# A nanobody against the helical face of a bacterial response regulator

How does a binder cover an oily patch when its rim is charged? The target is a bacterial response regulator transcription factor, possibly just one domain of it, and the site is a largely helical surface where leucines lie among acidic and basic side chains. A nanobody must shield the hydrocarbon from water while leaving those charges either solvated or paired.

Target sequence: MTRLLLLDDERVNGELLKLSLEMDGYTVTLCPGLSHARAAITADVSAFIIDHYLGQGETGLELLQEIRQGQTAAAPDSFVIVTSGDDRREEEALASGANMFLLKPFSPLKLSESIHQHLASSS

Starting nanobody: QVQLQESGGGLVQAGGSLRLSCAASGTLSSILAMGWYRQAPGKEREFVATIFSNGRILYADSVKGRFTISRDNAKNTVYLQMNSLKPEDTAVYYCAVIFLGRSPYGQFEYYWGQGTQVTVSS

The predicted pose of the binder on its target:
């Protein structure tokens, strides 16, 4: 059972992504904000999909940095995809330790494939 | 091809109720969600309620407790029961059906109805 954590504050879009990933066989925990995500992280999360902009001055990079610094239950080298509608955020996301950046709009099928390819190659 | 037909709009006094219906026809396999959006004059279209194919339901905060979305899968019809209506609920209400995008450049494909007017008088 492959568990994913999805951090996305746009509720309908987040539920649609969760649904599409679950149709591909993943178990998805959808978190609308940082405090929900912090409470939901477990050691068995295989990959993170984190929206860069979360509103009110918060960014998903905060969670990424916490993961990389060992401040969560997740392995510090966990696979993290950062998503954004602003391509200028790619360099910042990768410099913060993201494994991959996806510019919105992106195909949910491409997202699922990218996760699958990573998990297959990391064994 | 998907075609959507909304009905049930109208004029109602504040505190009253209306029930909207949206019947979907055409190629309906792989529907991810059906729902309702609304657009008041001079405002952007906003989310109201969505029912997902896995049964999960979301409501906008402004309508929670007053509106109920439901779906009849046999008829491919979604309903919006609107109770305790307020003048600020006045808008054109649009049905939406949402599919997984097939283009590598598209995320989700939205199909929209023509809209039905809801007017709530004070």
């Amino acid at each position: 059972m492959t568990r994913l954590l999805l951090l996305d504050d746009e509720r309908v879009n987040g539920e649609l992504l969760k649904l599409s990933l679950e149709m591909d066989g993943y178990t998805v925990t959808l978190c609308p904000g940082l405090s929900h995500a912090r409470a939901a992280i477990t050691a068995d999360v295989s990959a993170f999909i984190i929206d860069h902009y979360l509103g009110q001055g918060e960014t998903g990079l905060e969670l990424l940095q916490e993961i990389r610094q060992g401040q969560t239950a997740a392995a510090p080298d966990s696979f993290v995809i950062v998503t954004s509608g602003d391509d200028r955020r790619e360099e910042e996301a990768l410099a913060s330790g993201a494994n991959m950046f996806l510019l919105k709009p992106f195909s949910p099928l491409k997202l699922s494939e990218s996760i699958h390819q990573h998990l297959a190659s990391s064994s | 091809q998907v075609q959507l037909q909304e009905s049930g709009g109208g004029l109602v006094q504040a505190g009253g109720s209306l029930r909207l219906s949206c019947a979907a026809s055409g190629t309906l396999s792989s529907i991810l969600a059906m729902g309702w959006y609304r657009q008041a004059p001079g405002k952007e279209r906003e989310f109201v309620a969505t029912i997902f194919s896995n049964g999960r339901i979301l409501y906008a905060d402004s309508v929670k407790g007053r509106f109920t979305i439901s779906r009849d899968n046999a008829k491919n019809t979604v309903y919006l029961q609107m109770n305790s209506l307020k003048p600020e609920d006045t808008a054109v209400y649009y049905c939406a059906v949402i599919f997984l995008g097939r283009s590598p450049y598209g995320q989700f494909e939205y199909y929209w109805g023509q809209g039905t007017q809801v007017t709530v008088s004070s």

Residues are numbered sequentially along each chain, without an antibody numbering scheme. All structures and outcomes here come from computation on modelled interfaces, and none is measured. Each mutant is made from, and compared with, the working design, meaning the best so far.

## CDR3 beside the target's loop

The first swap is G106V. In CDR3, the binder's Gly106 only grazes the target's Phe106, Ser107 and Pro108. Computed against the working design, the mutant is flat for binding and is set aside. The valine just brushes target Pro105, but the whole pose shifts: binder Glu44 pairs with Arg11, Phe47 trades Val12 for Leu19, Phe52 reaches Met23, and Leu32 leaves Leu16 and Leu19. The gains and losses may simply cancel.

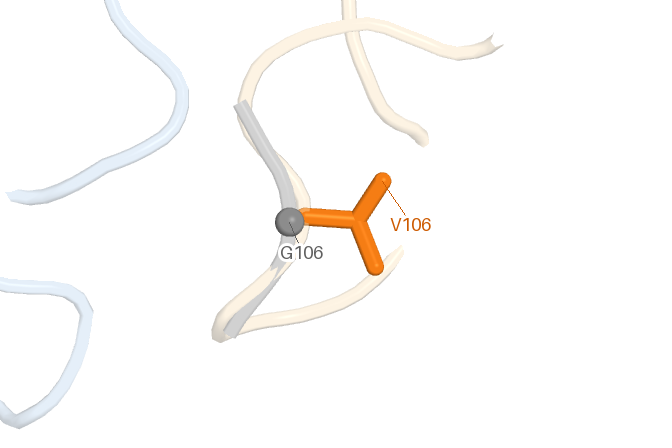
G106V, with the old binder laid onto the new pose and the old side chain gray, the new one orange and target residues blue in the close-ups, though none is near enough to draw here. In every panel, a dashed line is a polar contact in that particular model; the text counts only contacts that most of the models share.

L100I changes a binder leucine that rests against the target's Pro108 and Leu109. Carrying it, the binder is essentially unchanged in predicted binding, so leucine stays. Isoleucine keeps the same partners, and binder Gln107 picks up target Phe106. Apparently it matters little where this side chain branches.

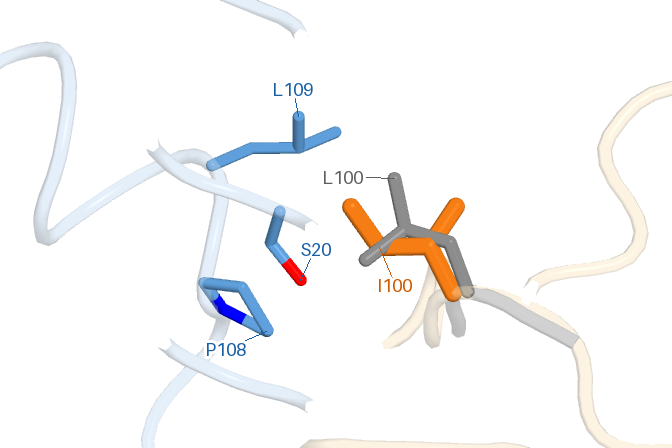
L100I beside the target's Ser20, Pro108 and Leu109.

## CDR2 and CDR1 along the helix

F52W enlarges a CDR2 ring that lies across the target's Val12, Glu15 and Leu16. Once it is made, the binder is expected to grip far more loosely, and the swap is dropped. The model finds no reliable placement for the complex, so there are no new contacts to read. My inference is that phenylalanine fits closely against this helix and the larger indole cannot be accommodated.

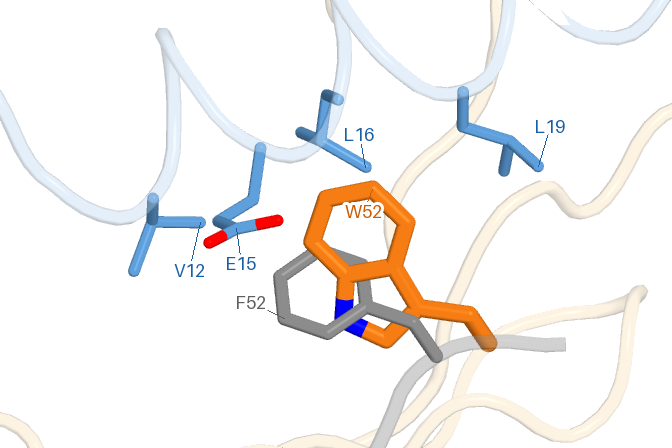
F52W with the target's Val12, Glu15, Leu16 and Leu19.

R56P replaces a CDR2 arginine that leans on the target's Glu15 and forms a salt bridge with it. With proline, the binder's modelled grip is far worse, and arginine remains. Again the pose is too uncertain to interpret. The swap removes a charge, but proline also lacks an amide hydrogen and restricts the backbone, which could distort CDR2. This mutant alone cannot separate those effects.

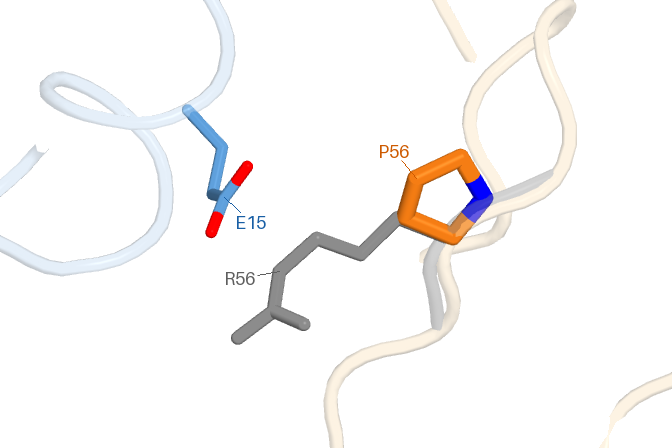
R56P laid onto the earlier design's pose, near the target's Glu15.

L32M alters CDR1, where the binder's leucine touches the target's Leu16 and Leu19. According to the prediction, this mutant binds better, and it becomes the working design. Methionine gives up Leu16, keeps Leu19 and extends to Ser20 and Met23. A longer, unbranched side chain probably follows the helix more easily, covering nonpolar surface farther along while other binder residues still cover Leu16.

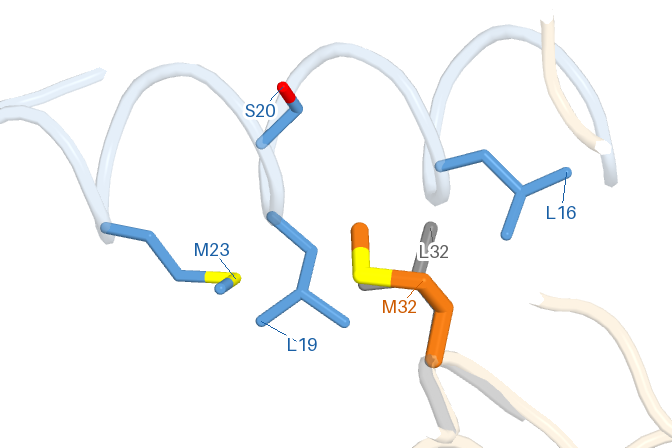
L32M among the target's Leu16, Leu19, Ser20 and Met23.

## The patch around the target's Leu16

F108D puts an acid in place of the CDR3 ring that contacts the target's Leu16, Leu17, Ser20 and Pro108. The binder bearing it falls far short of the working design in the model and is discarded. Aspartate finds no lasting partner, and binder Leu100 also loses Pro108 and Leu109. A short carboxylate is costly to bury among leucines, and the ring may have been bracing its own loop too.

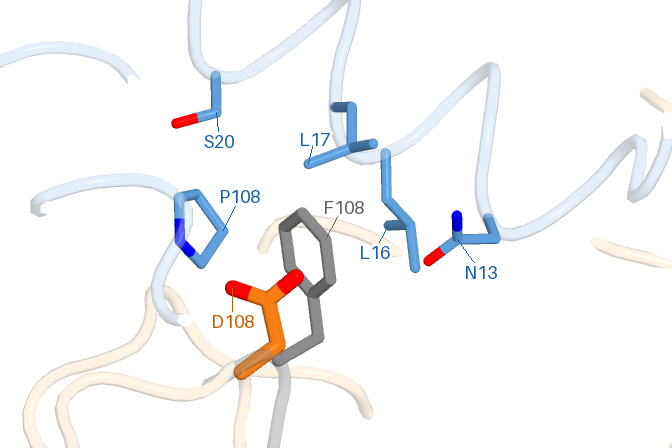
F108D facing the target's Asn13, Leu16, Leu17, Ser20 and Pro108.

F52K/I98L changes two binder residues that converge on the target's Leu16, with Phe52 also spanning Val12 and Glu15. The computed effect is strongly negative for binding, and neither swap is kept. No dependable pose emerges. I suspect the lysine, which replaces a broad nonpolar face with a flexible, charged chain, but Leu98 comes with it and the blame cannot be assigned.

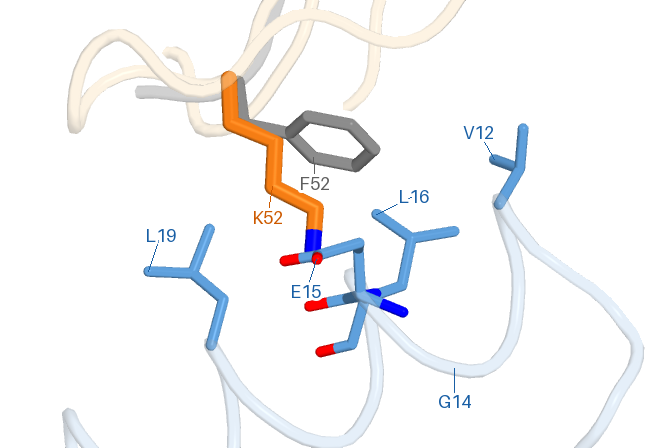
F52K laid onto the earlier design's pose, with the target's Val12, Gly14, Glu15, Leu16 and Leu19.

## CDR3 over the target's Pro108 and Leu109

G101P replaces a binder glycine that makes only glancing contact with the target's Leu109. Carrying it, the binder is improved in predicted binding, and this is the new working design. Proline settles against Pro108 and Leu109, while neighbouring binder Leu100 lets go of Pro108. The ring supplies nonpolar surface that glycine lacks, and it may also limit the loop's freedom.

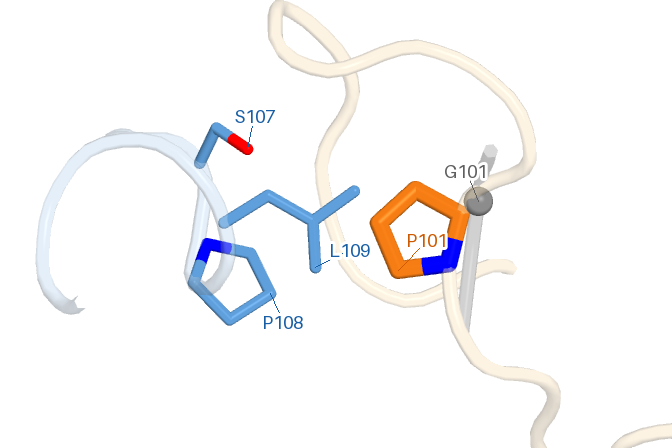
G101P beside the target's Ser107, Pro108 and Leu109.

L100S shortens that neighbouring leucine, which now touches only the target's Leu109. Once serine is in, the binder should hold about as tightly as before, by the prediction, and the working design stands. Serine makes no persistent contact with the target. Together with the isoleucine result, this suggests that position 100 contributes little, at least while Pro101 covers the same patch.

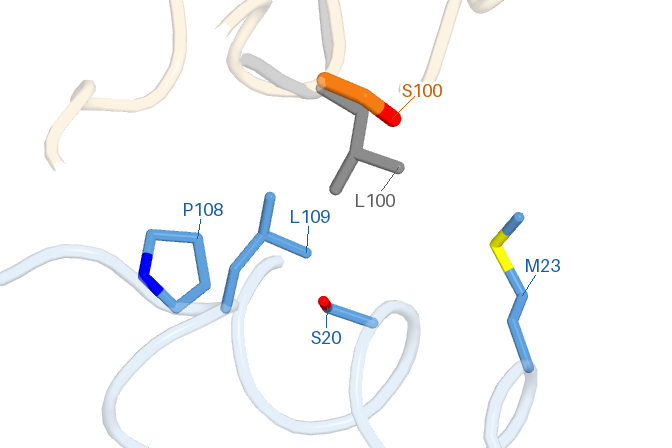
L100S with the target's Ser20, Met23, Pro108 and Leu109.

P101M/Y105P exchanges the binder proline lying on the target's Pro108 and Leu109, along with a tyrosine that skims Ser107. With both swaps, the binder is predicted to grip better, and both are carried forward.

Met101 only brushes Leu109, but the binder's new Pro105 lies against it. Binder Leu100 regains Pro108, and Arg102 both contacts Leu109 and forms a salt bridge with Asp24. Meanwhile, binder Pro104 loses its backbone hydrogen bond to Ser107, and Arg56 loses its packing against Glu15 while keeping the salt bridge. CDR3 seems to reseat itself, covering Leu109 with different residues and reaching an acid at the rim. Neither swap is tested alone, so the credit belongs to the pair.

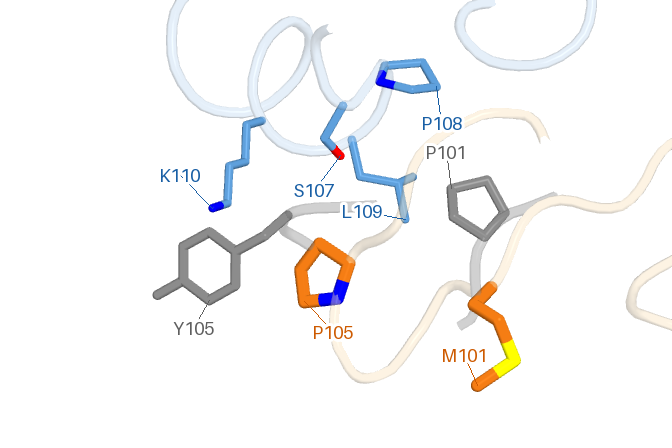
P101M/Y105P near the target's Ser107, Pro108, Leu109 and Lys110.

## The charged flank and the neighbouring leucines

S53I adds bulk where a CDR2 serine just reaches the target's Leu19. The prediction puts this mutant about level with the working design, so it is not adopted. Ile53 and Phe52 both engage Leu19, Arg56 again leans on Glu15, and the binder's Pro105 makes a backbone hydrogen bond to Ser107. However, that proline leaves Leu109, and the Arg102 salt bridge to Asp24 disappears. Added packing in CDR2 may be offset by these losses in CDR3.

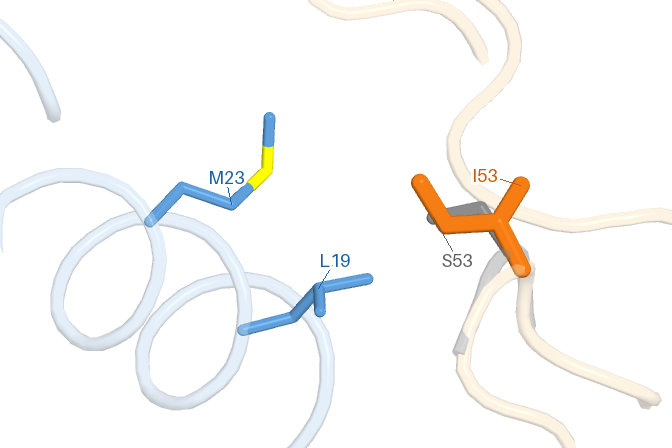
S53I beside the target's Leu19 and Met23.

R56L removes the binder arginine that pairs with the target's Glu15 but also sits near the positive Lys18. The binder bearing leucine performs like the working design in the model, and arginine is retained. Leucine rests against Glu15 without an ion pair. Packing and relief from Lys18 may compensate for the missing bridge. The earlier proline result now looks more like a backbone problem than a lost charge.

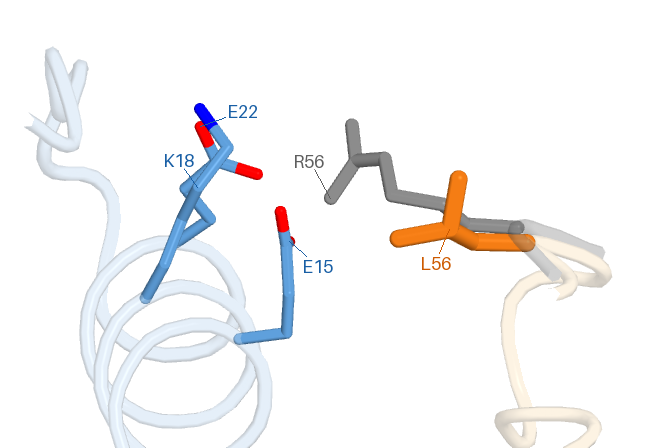
R56L near the target's Glu15, Lys18 and Glu22.

F108L puts a smaller hydrophobe where the binder's ring now spans the target's Leu16, Leu17 and Pro108. Its computed effect is negative for binding, so phenylalanine stays. Leucine holds Leu16 and Pro108 but no longer reaches Leu17. The penalty is milder than with aspartate, suggesting that nonpolar character does part of the job and the ring's size and shape do the rest.

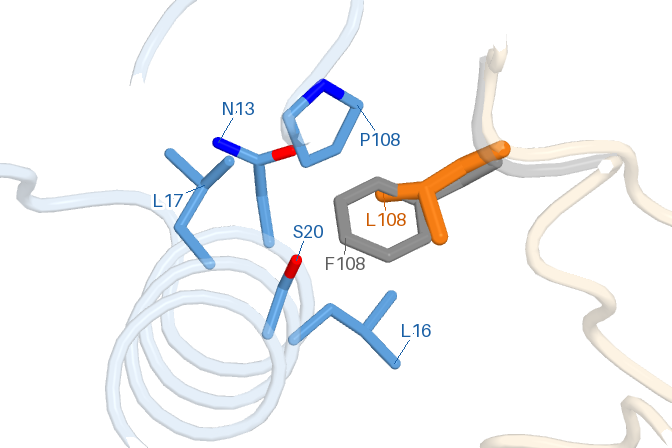
F108L facing the target's Asn13, Leu16, Leu17, Ser20 and Pro108.

Y59E/I98T changes a binder tyrosine whose backbone hydrogen-bonds to the target's Arg11, and the isoleucine touching Leu16. Carrying both, the binder is about unchanged in predicted binding, and the pair is left behind. Threonine still touches Leu16, plausibly because it shares isoleucine's branching. Glu59 makes no stable contact despite the nearby arginine, and binder Asp61 loses its salt bridge to Arg11. The contacts do not explain why these losses cost so little.

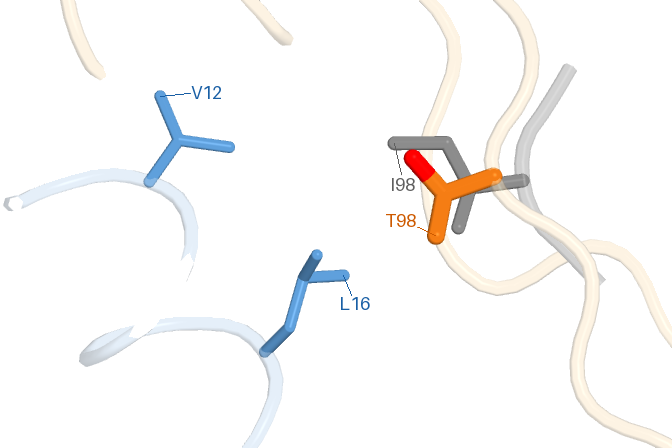
I98T with the target's Val12 and Leu16.

R56Q places a neutral amide where the binder's arginine bridges to the target's Glu15 beside Lys18. Once it is made, the expected grip is much the same, and the working design is unaltered. Glutamine only grazes Glu15. Since neither leucine nor glutamine costs much here, this salt bridge probably brings little net benefit.

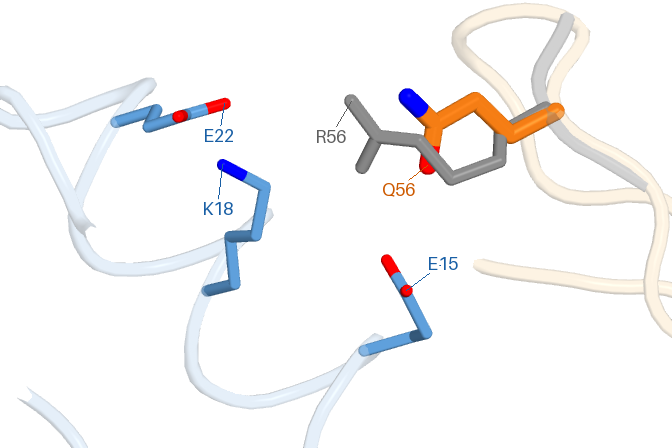
R56Q near the target's Glu15, Lys18 and Glu22.

## What this surface asks of a binder

The best design overall carries L32M/G101M/Y105P relative to the start. It is predicted to bind far better than the starting nanobody, with a confidently modelled interface.

Final nanobody: QVQLQESGGGLVQAGGSLRLSCAASGTLSSIMAMGWYRQAPGKEREFVATIFSNGRILYADSVKGRFTISRDNAKNTVYLQMNSLKPEDTAVYYCAVIFLMRSPPGQFEYYWGQGTQVTVSS

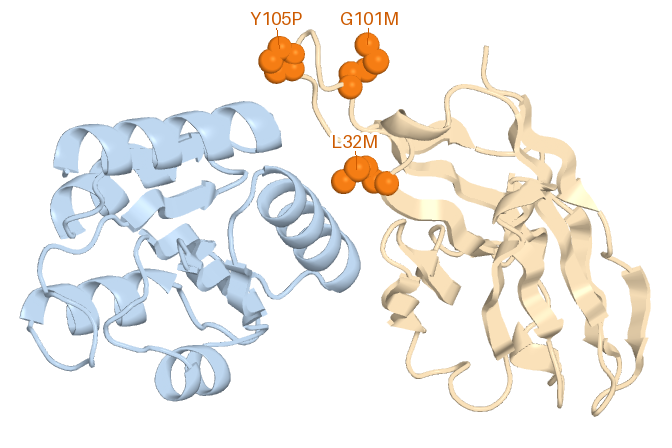
The final complex, with the target pale blue, the binder pale orange and side chains that differ from the start as orange spheres.

The predictions favor well-fitted nonpolar coverage of the target's helix. They point to phenylalanine at binder position 52, over Val12, Glu15 and Leu16, and at 108, spanning Leu16, Leu17 and Pro108. At 32 they prefer methionine's flexible reach toward Leu19, Ser20 and Met23. In CDR3 they favor Met101 and Pro105 as a pair, in a loop that covers the target's Leu109 and brings binder Arg102 to Asp24.

Elsewhere the models are more permissive. Binder position 100 accepts isoleucine or serine in the backgrounds tried, 56 accepts leucine or glutamine, and the polar contacts to target Arg11 appear dispensable. What they disfavor is tryptophan at 52, lysine there together with Leu98, proline at 56, and either an acid or the smaller leucine at 108.